# Antibody Fv mutations against a DUF427 domain-containing protein

The target, a DUF427 domain-containing protein from Methylobacteriaceae: MAADGRTLKVVHRASGTVLAEGPTGWGMTRFDGGIYIRRRHLVGGTFSVGIVPGLCVYKGFYLSLDYTPPDGPVERALGWIYVVPNPLLPFIWYRVAVPKDHPALDCIA

The starting Fv, with its heavy (HC) and light (LC) chains each numbered sequentially: VH: EVQLQQSGPELVKPGASVKMSCKASGYDFTILTMHWVKQKPGQGLEWIGYILPRSGDTKYNEKFKGKATLTSDKSSSTAYMELSSLTSEDSAVYYCARGRPFGYWGQGTLVTVSA VL: DIVMTQSPATLSVTPGDRVSLSCRASQSVGSYFHWYRQKSHESPRLLIKYANTLESGIPSRFSGSGSGSDFTLSINSVEPEDVGVYYCQNGLSTPITFGSGTKLEIK

The two are predicted to dock like this:
Amino acid sequence: MAADGRTLKVVHRASGTVLAEGPTGWGMTRFDGGIYIRRRHLVGGTFSVGIVPGLCVYKGFYLSLDYTPPDGPVERALGWIYVVPNPLLPFIWYRVAVPKDHPALDCIA
Amino acid sequence: EVQLQQSGPELVKPGASVKMSCKASGYDFTILTMHWVKQKPGQGLEWIGYILPRSGDTKYNEKFKGKATLTSDKSSSTAYMELSSLTSEDSAVYYCARGRPFGYWGQGTLVTVSA
Amino acid sequence: DIVMTQSPATLSVTPGDRVSLSCRASQSVGSYFHWYRQKSHESPRLLIKYANTLESGIPSRFSGSGSGSDFTLSINSVEPEDVGVYYCQNGLSTPITFGSGTKLEIK
């Protein structure tokens, strides 16, 4: 993770909703194909626990997250959250995460 | 109630610039993208680009890069579009529209470029 | 860029007729597809969002169907107020693109 002084913005393409916006680095951490977002940087829409759990040997146990934009259909399993995280990776602990390269998202640095 | 109120019609000369506005009310201006759409008389709709009002970041249709500049003012909940180096091809009605799908449109700003 | 192809270009009908307007995307847009109507001298108005969901305030005689790349707008009993130009829209990706329109007229 690198602090480059830039603001990272995640837009939900189908609804035009700003899903998240915050400083690149601790607040919005790019790691292993995902963007890990502090709750204070979530903007529009809501995340809810989905039905798909998973395990990454290095990162821990996670639950899928469904995303509901303010005025649009649910995006199932758009994100995830590590609920039993690797203690050596504090920047993923209990954070909402979304893929950095997903058709439903427009990531702007 | 959501409303998008655009500035009035503009009659301008070739080579000049024009800046138009779109004032938003009835929702949080910062959580949705604001889009601009061109319509030449008797023709279809052409997407120009959008702005993220919170950050000021923009995304443009390649056709309009260098022609249109999108800005916004969070404190007044107003989006702006400036068109530069005007030609007769820029004579059109320009709409602002909120987020997508475009459920809310401004009333349009007519730009007429005439020598 | 996703090209949206509408047909027919013009449709002349009698009030009470059932009509269907067609739109084809050059690439799949899934269900991220929208229909608008523009009456003369007015802004476009959203009719149907996400292929088949009727926007609030739109009469139930309008319906949408299709997914992927082939979409249809249906009006089961046309009324005189339905005159206008109907546009389909790619709602999936940028650049956002519209069809060239179908003009609905009353005979």

All structures and binding effects below are predicted by computation, not measured.

## Trial 1: LC Tyr50Ala

Once LC Tyr50Ala is introduced, the binder is predicted to bind more loosely. The mutation removes an aromatic ring from CDR-L2, but neither design docks reliably, so contacts cannot explain the result. The starting design remains the baseline.

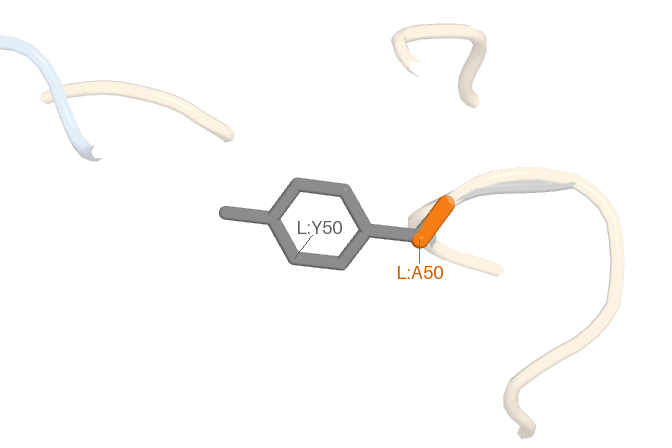
LC Tyr50Ala, with the old side chain gray and the new one orange; target residues, blue in close-ups, are too distant to appear. Each close-up shows one of several predicted models, with close polar atoms joined by dashes; the text follows the consensus of the predictions, so the two can differ.

## Trial 2: HC Leu32Arg and LC Tyr32Phe

If HC Leu32Arg and LC Tyr32Phe were made, predicted binding would suffer. CDR-H1 gains a charge and CDR-L1 loses a hydroxyl. With docking still uncertain, neither can be blamed, and both are dropped.

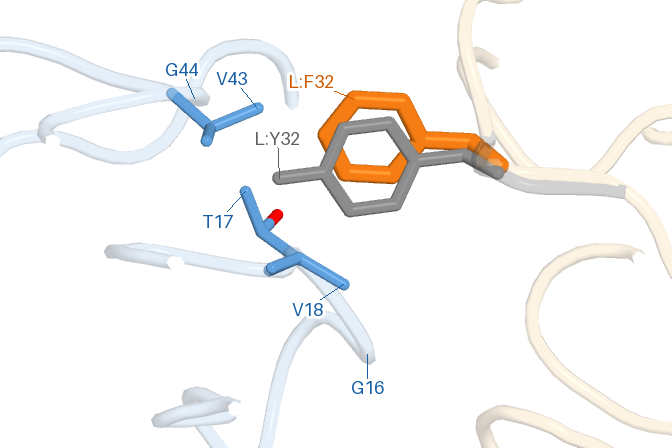
LC Tyr32Phe with target Gly16, Thr17, Val18, Val43 and Gly44.

## Trial 3: HC Leu32Tyr

The complex bearing HC Leu32Tyr is predicted to be looser than the baseline complex. No dependable structure shows why the bulkier ring is disfavored, and leucine stays.

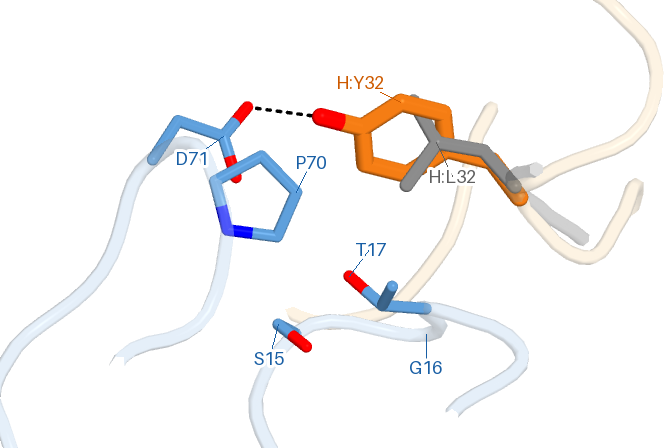
HC Leu32Tyr with target Ser15, Gly16, Thr17 and Asp71.

## Trial 4: HC Pro101Glu and LC Tyr50Trp

With HC Pro101Glu and LC Tyr50Trp in place, modelled binding weakens. CDR-H3 trades a rigid proline for an acid, while CDR-L2 gets a larger ring. Docking remains unresolved, and the pair is discarded.

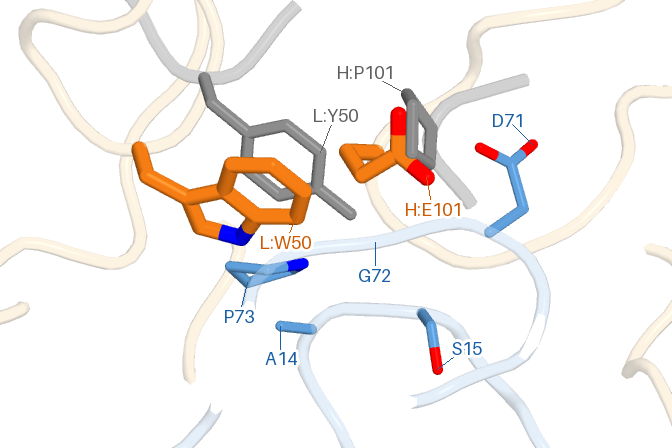
HC Pro101Glu and LC Tyr50Trp with target Ala14, Ser15, Asp71 and Pro73.

## Trial 5: LC Tyr32Ile

Making LC Tyr32Ile would be expected to impair binding. A branched aliphatic group replaces the ring, again without trustworthy contacts to interpret. The baseline stands.

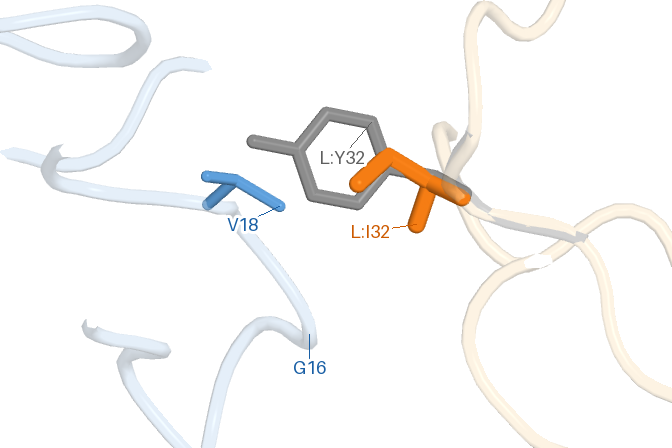
LC Tyr32Ile with target Gly16 and Val18.

## Trial 6: HC Ile31Val

The complex bearing HC Ile31Val is predicted to be tighter than the baseline complex. A credible binding orientation now emerges, with this CDR-H1 residue forming a backbone-to-backbone hydrogen bond to Val18, in a target strand. Valine is one carbon smaller than isoleucine, which may let the main chains approach. This variant becomes the baseline.

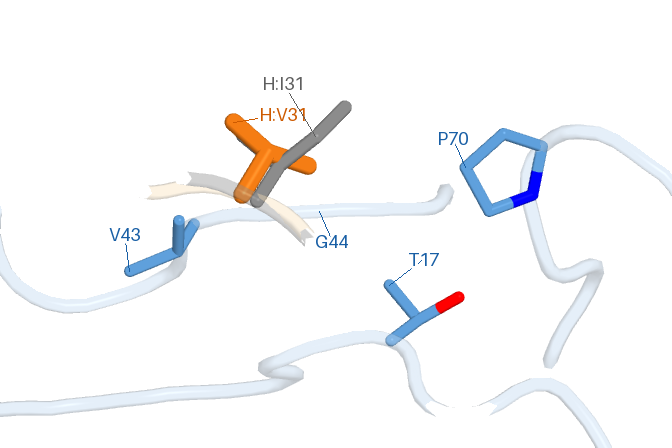
HC Ile31Val with target Thr17, Val43, Gly44 and Pro70.

## Trial 7: LC Tyr32Met

Once LC Tyr32Met is introduced, predicted affinity falls. The baseline tyrosine rests against target Ala14 and hydrogen-bonds to target Glu75, whereas the variant has no reliable orientation. Flexible methionine may be a poor substitute for a flat ring, and tyrosine is retained.

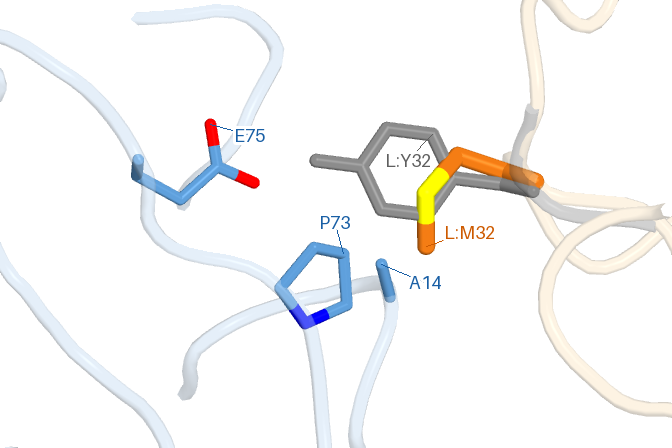
LC Tyr32Met with target Ala14, Pro73 and Glu75.

## Trial 8: LC Leu92Glu

If LC Leu92Glu were made, binding would probably be compromised in the model. This CDR-L3 leucine only grazes target Arg13, and glutamate leaves docking uncertain instead of establishing a salt bridge. So small a contact hardly explains the loss. Leucine stays.

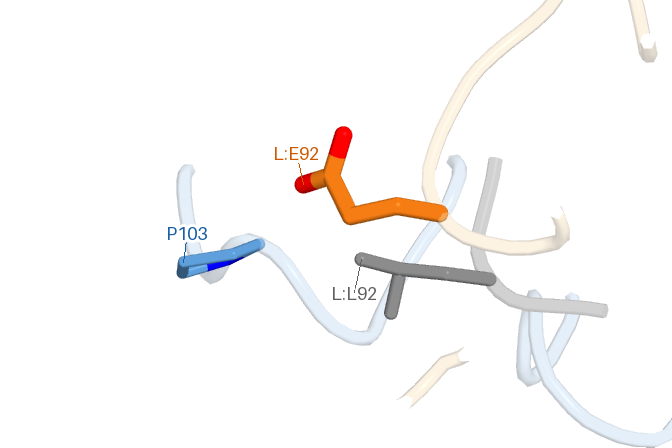
LC Leu92Glu with target Pro103.

## Trial 9: HC Asp57Lys and LC Tyr50Phe

The complex bearing HC Asp57Lys and LC Tyr50Phe is predicted to be looser, and its geometry is no longer dependable. In the baseline, HC Asp57 of CDR-H2 forms a salt bridge with target Lys9 and touches Ile108. LC Tyr50 hydrogen-bonds to the target's Asp71 backbone and lies against Gly72 and Pro73. Either charge reversal or hydroxyl loss could be responsible, and both mutations are dropped.

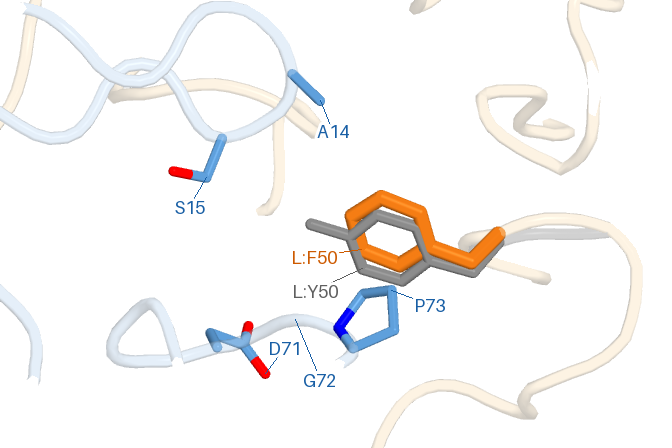
LC Tyr50Phe with target Ala14, Asp71, Gly72 and Pro73.

## Trial 10: HC Asp57Asn

With HC Asp57Asn alone, the binder is predicted to bind much more loosely and no longer docks convincingly. Asparagine keeps aspartate's size but cannot form the salt bridge to target Lys9. The negative charge, also missing from the lysine variant, therefore appears important and is kept.

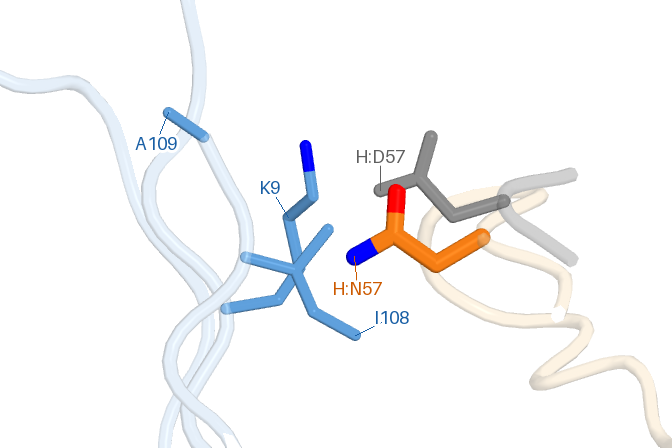
HC Asp57Asn with target Lys9, Ile108 and Ala109.

## Trial 11: HC Thr33Glu

Making HC Thr33Glu would be expected to improve binding greatly. Both residues lie against target Gly16 and pair with it backbone to backbone, although glutamate gives up threonine's additional hydrogen bond there.

Elsewhere, HC Arg54 gains contact with target Val43, HC Arg98 forms a salt bridge with target Asp71, and LC Tyr50 hydrogen-bonds to the target's Ala14 backbone. HC Tyr50 loses its hydrogen bond to target Asp106, and HC Leu52 and Asp57 leave target Ile108. Glutamate makes no salt bridge to the target itself, so the benefit may come from this resettling. The variant becomes the baseline.

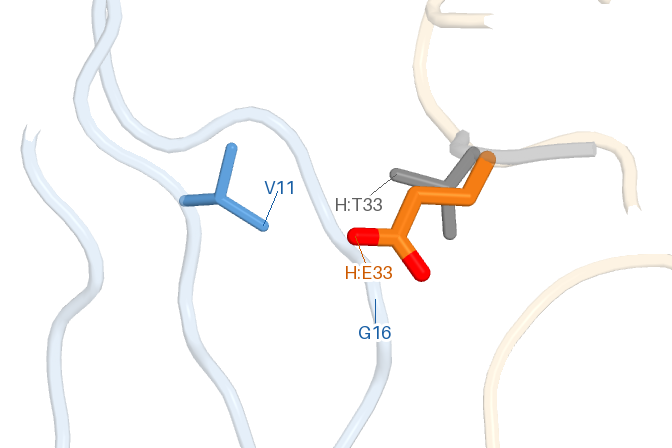
HC Thr33Glu with target Val11 and Gly16.

## Trial 12: HC Leu32Val and HC Arg98Lys

The complex bearing HC Leu32Val and HC Arg98Lys is predicted to be tighter. Where leucine pressed against target Thr17, valine only brushes Ser15, Gly16 and Thr17. Lysine preserves the CDR-H3 salt bridge to target Asp71. Meanwhile, HC Val31 gains contact with target Val43, and HC Leu52 shifts from target Val11 to Val18. Smaller side chains may allow a closer fit, but neither mutation can be credited alone. Both enter the baseline.

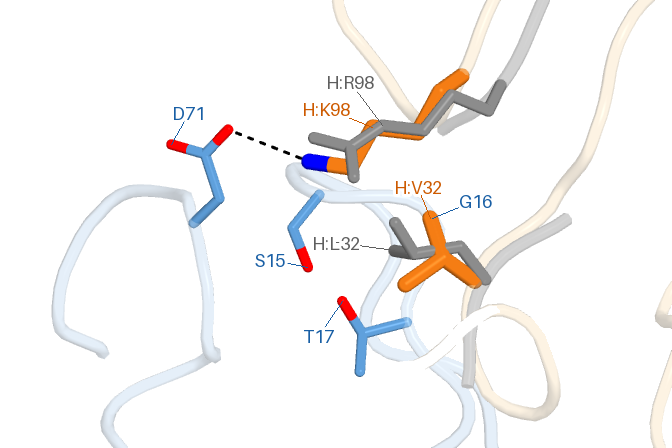
HC Leu32Val and HC Arg98Lys with target Ser15, Gly16, Thr17 and Asp71.

## Trial 13: HC Arg54Ser

Once HC Arg54Ser is introduced, predicted binding weakens sharply and the orientation becomes uncertain. This CDR-H2 arginine forms a salt bridge with target Glu21 and lies against Val43. Short, neutral serine presumably replaces neither its charge nor its reach, so arginine stays.

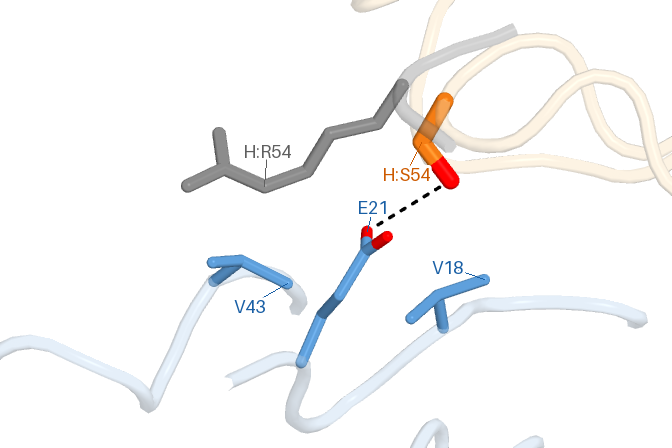
HC Arg54Ser with target Val18, Glu21 and Val43.

## Trial 14: HC Arg100Tyr

If HC Arg100Tyr were made, modelled binding would be severely compromised. In CDR-H3, arginine rests on target Ser15 and shares a backbone hydrogen bond with it. The variant docks differently, with tyrosine hydrogen-bonding to target Lys9 and touching Val11 and Ile108. These contacts apparently fail to compensate for the original arrangement, and the baseline is retained.

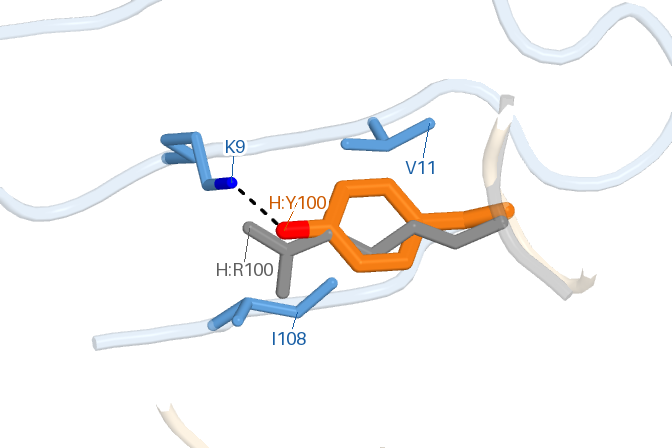
HC Arg100Tyr with target Lys9, Val11 and Ile108.

## Trial 15: HC Tyr50Lys and LC Tyr32Phe

The complex bearing HC Tyr50Lys and LC Tyr32Phe is predicted to be about as tight as the baseline complex. HC Tyr50 only skims target Ile108, and lysine makes no lasting contact. LC Phe32 keeps tyrosine's contact with target Ala14 and adds Arg13. HC Arg100 gains a salt bridge to target Asp106, plus packing and a hydrogen bond to the backbone at Arg13. The extra contacts bring no evident net benefit, so the pair is not carried forward.

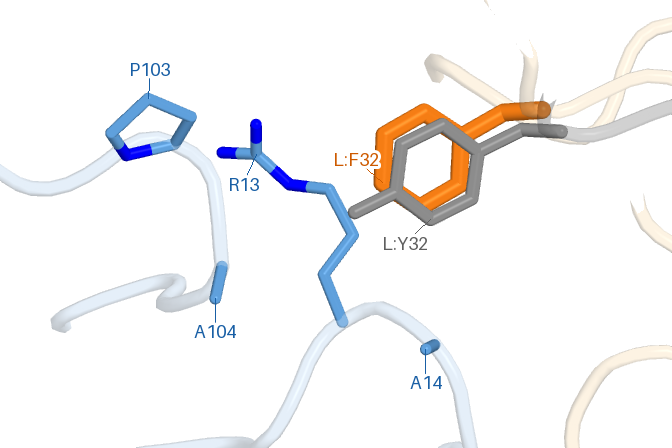
LC Tyr32Phe with target Arg13, Ala14, Pro103 and Ala104.

## The resulting design

The best design comes from trial 12 and carries HC Ile31Val, Leu32Val, Thr33Glu and Arg98Lys. It is predicted to bind far more tightly than the starting Fv, through a confidently modelled interface.

Its sequence: VH: EVQLQQSGPELVKPGASVKMSCKASGYDFTVVEMHWVKQKPGQGLEWIGYILPRSGDTKYNEKFKGKATLTSDKSSSTAYMELSSLTSEDSAVYYCAKGRPFGYWGQGTLVTVSA VL: DIVMTQSPATLSVTPGDRVSLSCRASQSVGSYFHWYRQKSHESPRLLIKYANTLESGIPSRFSGSGSGSDFTLSINSVEPEDVGVYYCQNGLSTPITFGSGTKLEIK

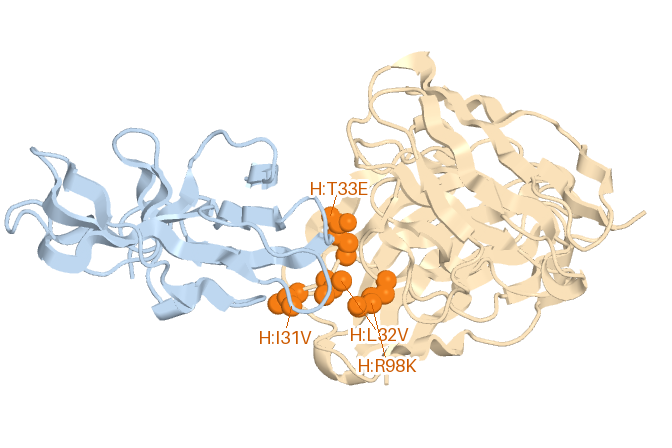
The final complex, with the target pale blue, the binder pale orange and mutated side chains as orange spheres.

## What this target wants from a binder

The predictions favor main-chain pairing along the target's loop and strand from Ser15 to Val18: HC Arg100 with Ser15, HC Glu33 with Gly16, and HC Val31 with Val18. Compact valines at HC 31 and 32 and glutamate at HC 33 suit this arrangement.

Around it, they favor complementary charges: an acid at HC 57 for target Lys9, a long basic side chain at HC 54 for Glu21, and lysine or arginine at HC 98 for Asp71. HC Leu52 adds hydrophobic contact with target Val18. Aromatic rings at LC 32 and 50 cover target Ala14, with LC Tyr50 also bonding to its backbone and touching Pro73.

The predictions argue most strongly against neutralizing HC Asp57, shortening HC Arg54 to serine, or placing tyrosine at HC 100. They also disfavor nonaromatic replacements at LC 32 and 50, tyrosine at HC 32, and glutamate at LC 92.